Point mutations in a nanobody modelled against a SUKH-4 family immunity protein

Target, a SUKH-4 family immunity protein from Streptomycetaceae (possibly one domain of it): MIAVQREGQESGSLWAVHPRTGSGRFVNSSLSAYLRSLLLVAEARPAMVGLDPLAAGTAVAGLQEALVAVDPAVFRSESAWWSVLVEQLWHGLL

Starting binder, a 121-residue nanobody (VHH): QVQLVESGGGLVQAGGSLRLSCAASGFTVSRAAMHWYRQAPGKEREWVAAIFPATGGMHYADSVKGRFTISRDNAKNTVYLQMNSLKPEDTAVYYCNVYGLTDDYRPFHYWGQGTQVTVSS

Modelled complex:
């Protein structure tokens, strides 16, 4: 479940919260950053189909740059939501 | 085969400057997404800056924007982090990090060993 943090210095940020454990992973600095990030991935994924490994690697690097341009906090830690997603995309290319 | 060696850390007074280096071997830095992270005592590693392949687009965490500059020297296969106006809260071990492809086009994600930066008040 994705939830908005309402108080503190990170108010307005989105977290992915595990429904059974309550543990959270940072997603984005705001809901608008999250929605823009989803659109970036949705636009990029079809273009990655069938690319040779070098071109696919270039596409994932371009996606990383686009995500961080939308939200500089997007990869703020190794466990961040988009850090895990990019790691999965990176290793799945080959 | 892939190696990242950070250097340039040390003790500096608040307001001072340091230049960190990340010397790479086993891949070409201009074709990889190169990141700097840092880890303060008792905290998770946090992202600081990145330089991306092709265009050389440079991006920064809000906490360092305007004070830190990432760059790369393709001839030396090295990425730099110029840190100006240092604050005690910048005290951390600084790591370089790469998303890249090996010579046989396998993706890899690798961390350097880190270099200590200590900023005294």

The site is a largely helical surface of the target. It includes the exposed nonpolar residues L54, V68 and W90, the polar Q64, the acidic E65 and E87, and a loop around F75 to E78. The nanobody's CDR2 lies against target residues 61 to 69, CDR3 reaches target L54 and W90, and the framework meets the loop. In CDR1, H35 hydrogen-bonds to target Q64. Residues are numbered sequentially along each chain, not by an antibody scheme.

All structures and outcomes here are computed predictions, plausible but untested by experiment. Each variant carries one mutation in the binder and is compared with the reference, the best design up to that point.

1. F52R is predicted to bind far more weakly than the reference, here the starting design. In CDR2, F52 rests against Q64, E65 and V68 of a target helix. With arginine, the model finds no reliable placement for the binder. Although arginine could in principle pair with E65, the position probably needs a broad ring to cover V68 and the aliphatic parts of the polar side chains. F52 is kept.

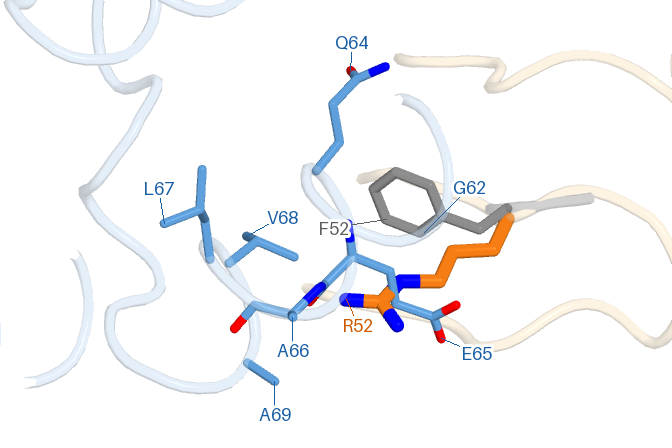
F52R laid onto the reference pose near target Q64, E65 and V68, with the old side chain in gray, the new one in orange and target residues in blue. The close-ups each come from a single predicted structure, whose polar contacts are dashed; the text goes by what most predictions agree on, which may be fewer bonds.

2. With R106L, the modelled complex strengthens. R106 in CDR3 only grazes target L94, and the leucine makes no lasting contact with the target. The contacts do not explain the gain, which may arise from an effect on the loop's conformation. This variant becomes the reference.

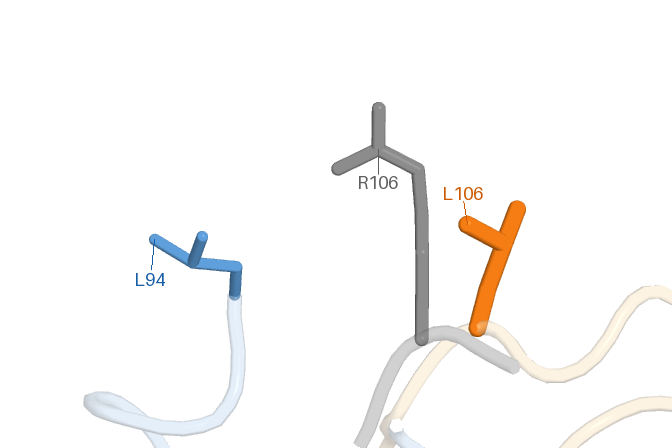
R106L shown with target L94.

3. For Y99D, the computed outcome is strongly negative for binding. Y99 in CDR3 lies against target W90, and with aspartate the binder has no dependable pose. A short, charged side chain gives up the aromatic contact and would sit near the acidic target E87, either of which could be costly. Y99 is kept.

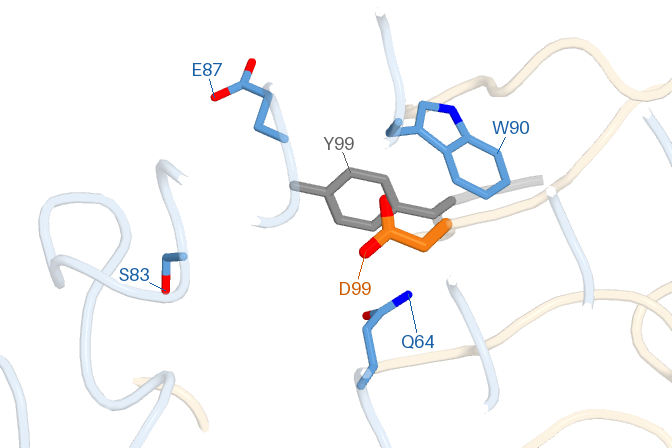
Y99D laid onto the reference pose, with target Q64, S83, E87 and W90.

4. P107Y is expected to bind more weakly than the reference. P107 in CDR3 contacts target W90 and L94, and tyrosine keeps both while adding H91. Elsewhere, the backbone of binder G57 gains a hydrogen bond to target E65, and binder L101 reaches target P53. However, hydrogen bonds are lost from binder H35 to target Q64 and from the binder F108 backbone to target W90. The bulky ring seems to fit only by shifting the interface, and it is not carried forward.

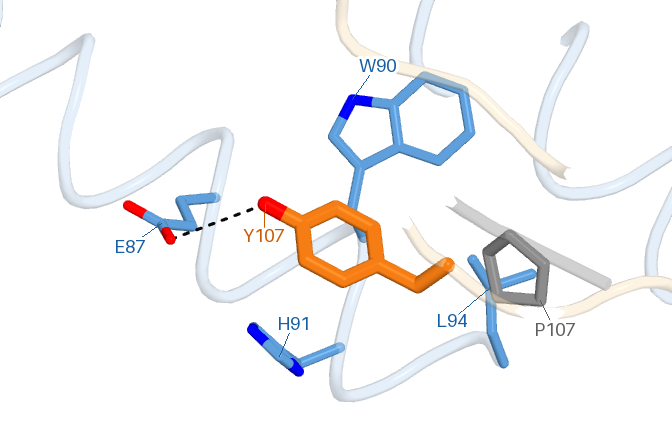
P107Y with target E87, W90, H91 and L94.

5. P107E weakens the predicted complex. Glutamate loses target L94 and only brushes W90. Binder F108 gains contact with target V86, E87 and W90, but binder H35 loses its bond to target Q64, W47 leaves target F75, and Y99 leaves target W90. A carboxylate appears to be a poor partner for this mostly nonpolar patch, so proline stays.

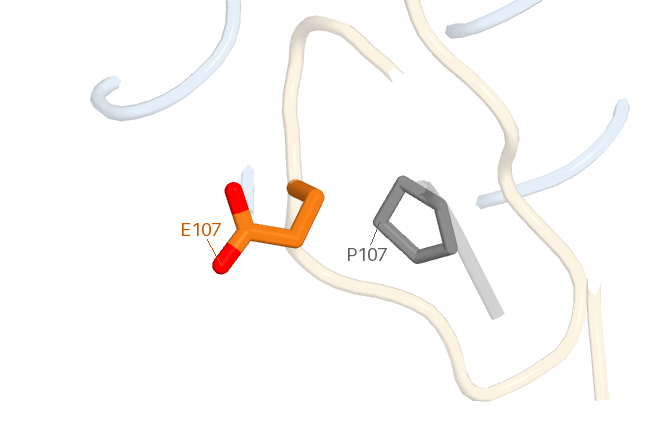
P107E with the earlier binder laid onto the new pose, and no target residue close enough to be drawn.

6. The computed effect of L101F on binding is positive. L101 in CDR3 contacts only target L54, whereas phenylalanine spans target L54, G57 and W90. Binder P107 also gains contact with target P53. Because glycine has no side chain, target G57 probably leaves room for a flat ring to lie against the helix between L54 and W90. The reference is now R106L/L101F.

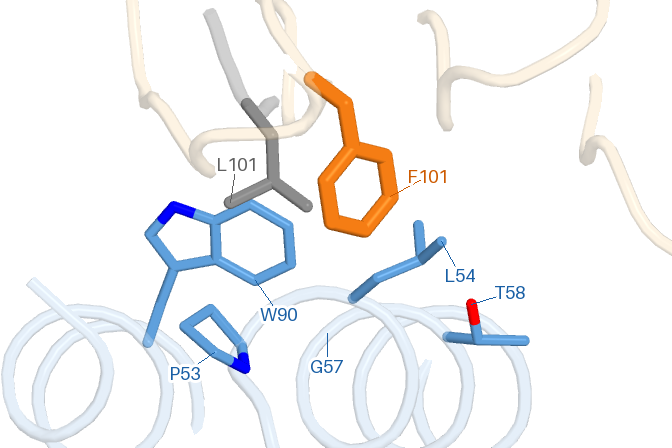
L101F with target P53, L54, G57, T58 and W90.

7. P107I is predicted to bind much more weakly than the reference. In this background, P107 touches target P53, W90, L93 and L94, while isoleucine retains only W90 and L94. Nonpolar character alone is apparently insufficient, and the branched side chain may fit poorly or alter the shape of the loop. The mutation is dropped.

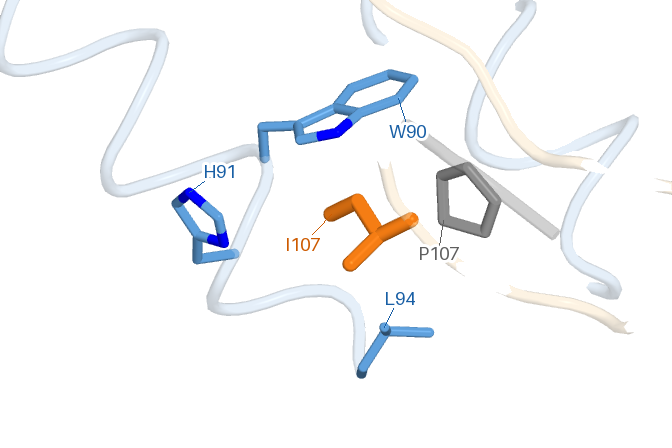
P107I with the earlier binder laid onto the new pose, beside target W90, H91 and L94.

8. P107R strengthens the modelled complex. Arginine gives up the proline's contacts with target P53, L93 and L94, but lies against target G57 and W90 and hydrogen-bonds to the W90 backbone. Binder H109 also gains packing against target E87. Target W90 is near the C-terminal end of a helix, where exposed carbonyls suit a positively charged donor, and arginine's long stem can plausibly cover nonpolar surface on the way. The reference becomes R106L/L101F/P107R.

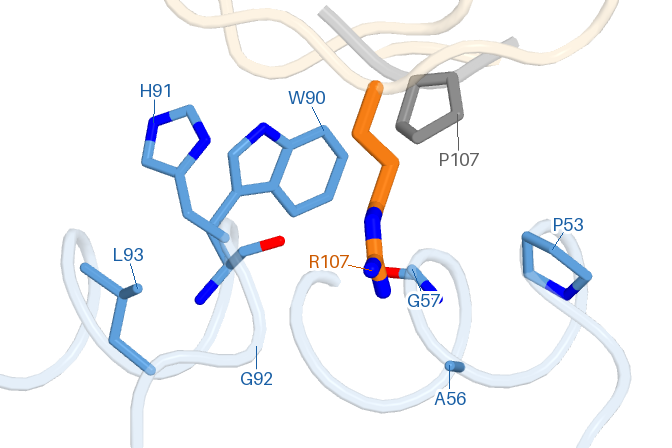
P107R with target P53, A56, G57, W90, H91, G92 and L93.

9. For M58T, the computed outcome is essentially neutral. Neither residue at this CDR2 position makes sustained contact with the target, which is consistent with the lack of effect. The reference keeps M58.

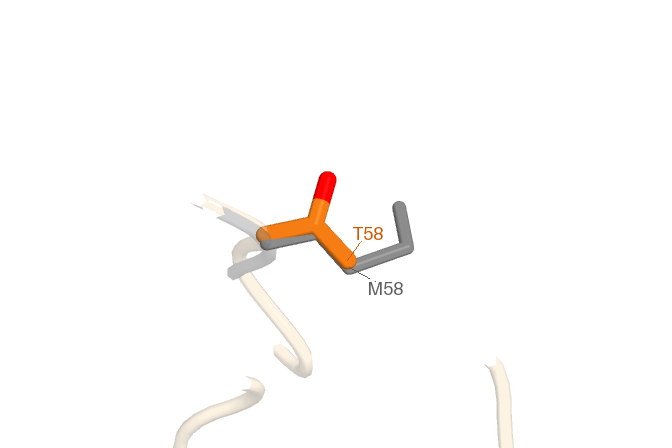
M58T, with no target residue near enough to be drawn.

10. Y105F is expected to bind about as strongly as the reference. Tyrosine and phenylalanine at this CDR3 position both rest on target L54. The ring seems to supply the contact, with little contribution from the hydroxyl. Y105 is retained.

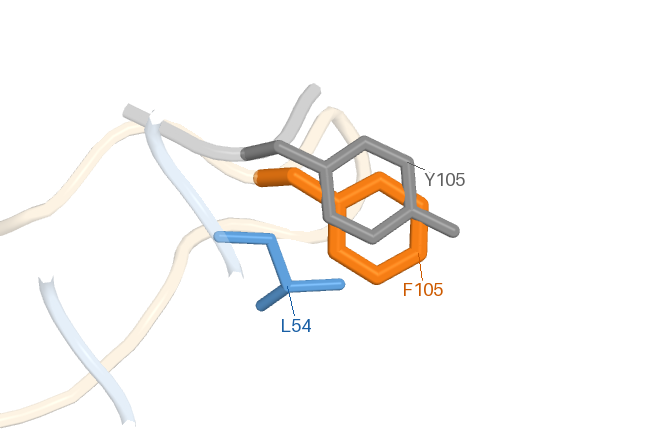
Y105F beside target L54.

11. With F52L, the predicted complex weakens sharply. In place of the phenylalanine's contacts with target Q64, E65 and V68, the model gives no trustworthy binding arrangement. Leucine preserves nonpolar character yet fares badly, as arginine does, suggesting that the size and flatness of the ring matter. F52 stays.

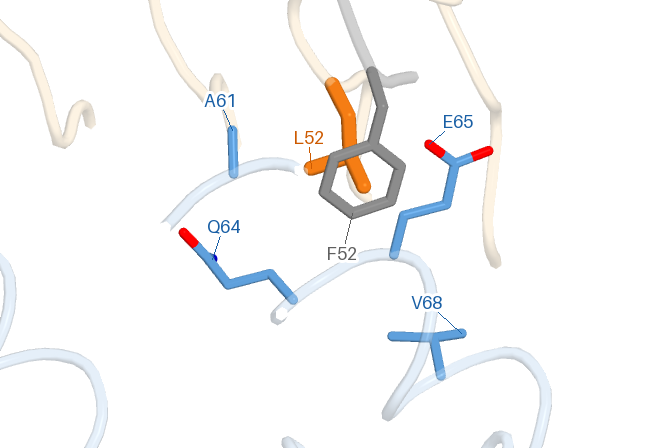
F52L with target A61, Q64, E65 and V68.

12. The computed effect of F108S on binding is strongly negative. F108 in CDR3 hydrogen-bonds to target W90 through its backbone. Serine loses this bond, instead touching W90 and bonding to target E87. Elsewhere, binder H35 loses its bond to target Q64, F52 leaves target V68, and Y99 leaves target W90. These scattered losses suggest that the phenyl ring helps hold CDR3 in shape, and F108 is kept.

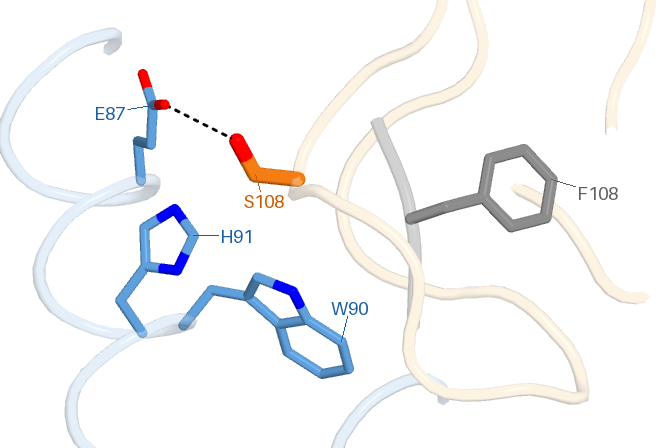
F108S with the earlier binder laid onto the new pose, beside target E87, W90 and H91.

13. D103E is predicted to bind about as well as the reference. This CDR3 position has no persistent target contact with either residue, and the mutation preserves the charge, so there is little to change at the interface. D103 remains.

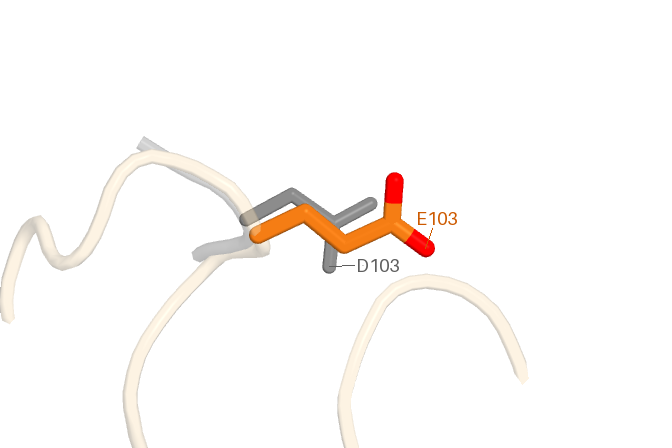
D103E, with no target residue within drawing range.

14. Y105I greatly weakens the modelled complex. Isoleucine fails to maintain the tyrosine's contact with target L54, and binder H35 loses its hydrogen bond to target Q64. Since phenylalanine is tolerated here, reaching L54 probably takes the length and flat face of an aromatic side chain. Y105 is kept.

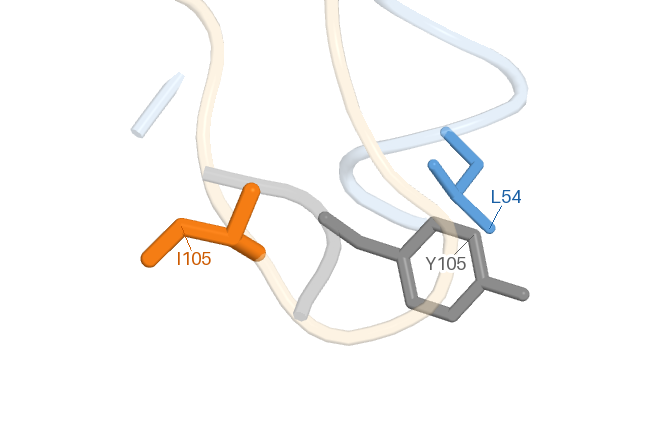
Y105I shown with target L54.

15. For R107E, the computed outcome is strongly unfavorable to binding. Glutamate loses the contact with target G57 and the hydrogen bond to the W90 backbone, and only skims W90. Binder H35 and the F108 backbone lose their bonds to target Q64 and W90, respectively, and binder F52 leaves target V68. A carboxylate cannot donate a hydrogen bond to a carbonyl and may be repelled by the helix end, in line with P107E. R107 stays.

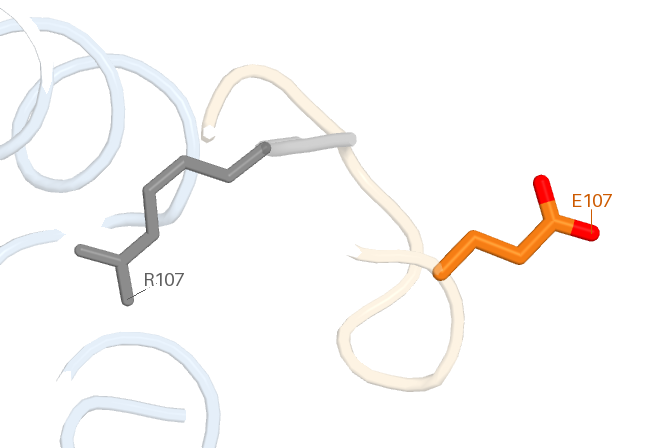
R107E with the earlier binder laid onto the new pose, and no target residue close enough to appear.

16. R107N is expected to bind more weakly than the reference. Asparagine still hydrogen-bonds to the backbone of target W90 and contacts W90 and L94, but it does not reach target G57. Keeping a donor may explain why the loss is smaller than with glutamate, while arginine's length or charge seems to add something further. R107 is retained.

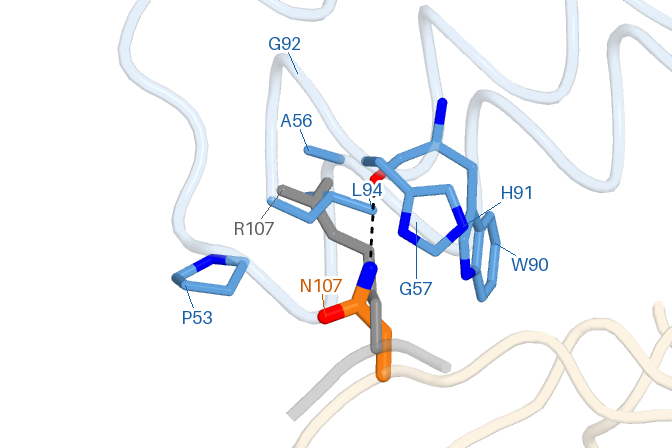
R107N with target P53, A56, G57, W90, H91, G92 and L94.

17. With G57H, the predicted strength of the complex stays much as before. Binder G57 in CDR2 makes only glancing contact with target E65, whereas histidine lies against it and forms a hydrogen bond. The added contact brings no clear benefit, perhaps because an exposed polar bond mostly replaces bonds to water. The reference keeps glycine.

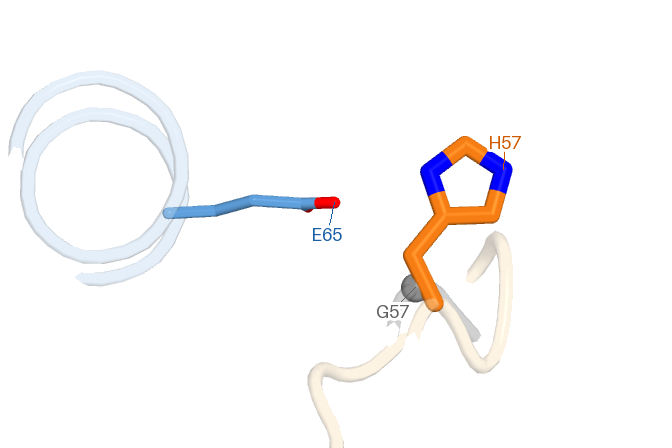
Binder mutation G57H beside target E65.

18. The computed effect of F101Y on binding is roughly neutral. Tyrosine keeps the phenylalanine's contacts with target L54, G57 and W90 and adds hydrogen bonds to the backbone of target L54 and T58. Binder R107 also gains a bond to the target P53 backbone. The shared ring probably provides the benefit at this position, with the new bonds offset by the cost of taking polar groups out of water. F101 is retained.

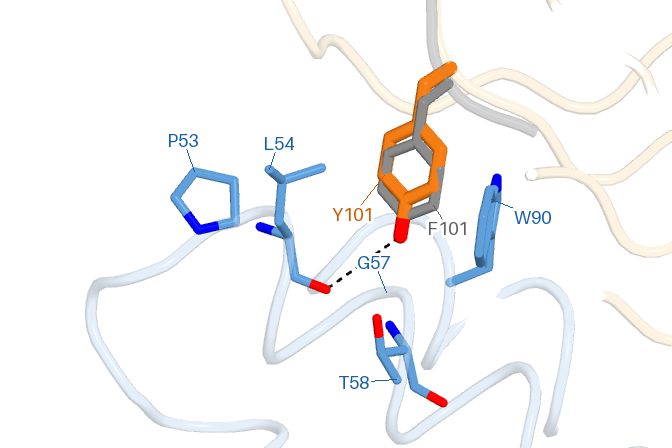
F101Y with target P53, L54, G57, T58 and W90.

The best design overall is L101F/R106L/P107R, which is predicted to bind far more strongly than the starting nanobody and has a confidently modelled interface.

Final binder: QVQLVESGGGLVQAGGSLRLSCAASGFTVSRAAMHWYRQAPGKEREWVAAIFPATGGMHYADSVKGRFTISRDNAKNTVYLQMNSLKPEDTAVYYCNVYGFTDDYLRFHYWGQGTQVTVSS

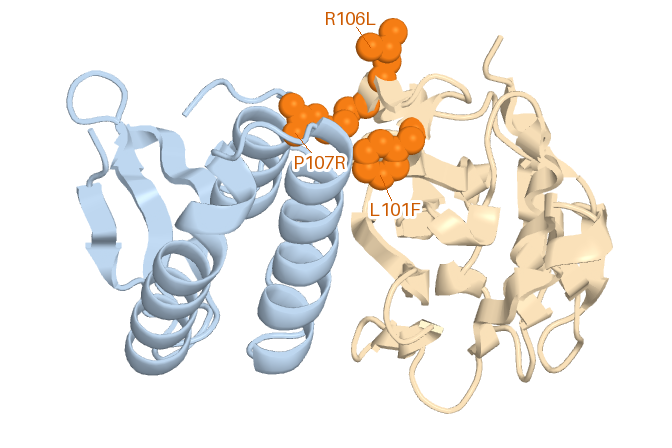
The whole final complex, with the target in pale blue, the binder in pale orange and the side chains that differ from the start as orange spheres.

Against this target, the predictions favor aromatic rings over the exposed helical surface. Binder position 52 prefers phenylalanine against target Q64, E65 and V68, and position 99 prefers tyrosine to aspartate beside target W90. Either phenylalanine or tyrosine serves at 101, across target L54, G57 and W90, and at 105, on target L54. Position 107 does best with arginine, a long donor that reaches both target G57 and the W90 backbone. F108 appears to support the loop, and leucine is preferred to arginine at 106 for reasons the contacts do not reveal.

The final model also has hydrogen bonds from binder H35 to target Q64, from T55 and H59 to target E65, and from Y99 and H109 to target E87. Framework residues E44, R45, W47 and W111 hold the target loop from F75 to S79, with a salt bridge between R45 and target E78. Apart from Y99, these positions are untested, although every variant seen to lose the H35 bond is predicted to bind more weakly.

The predictions argue against acidic residues at binder positions 99 and 107, against tyrosine, isoleucine or asparagine at 107, and against replacing the rings at 52, 105 and 108 with the nonaromatic side chains tried. They show little to gain from the peripheral changes at 58 and 103, or from extra hydrogen bonds at 57 and 101.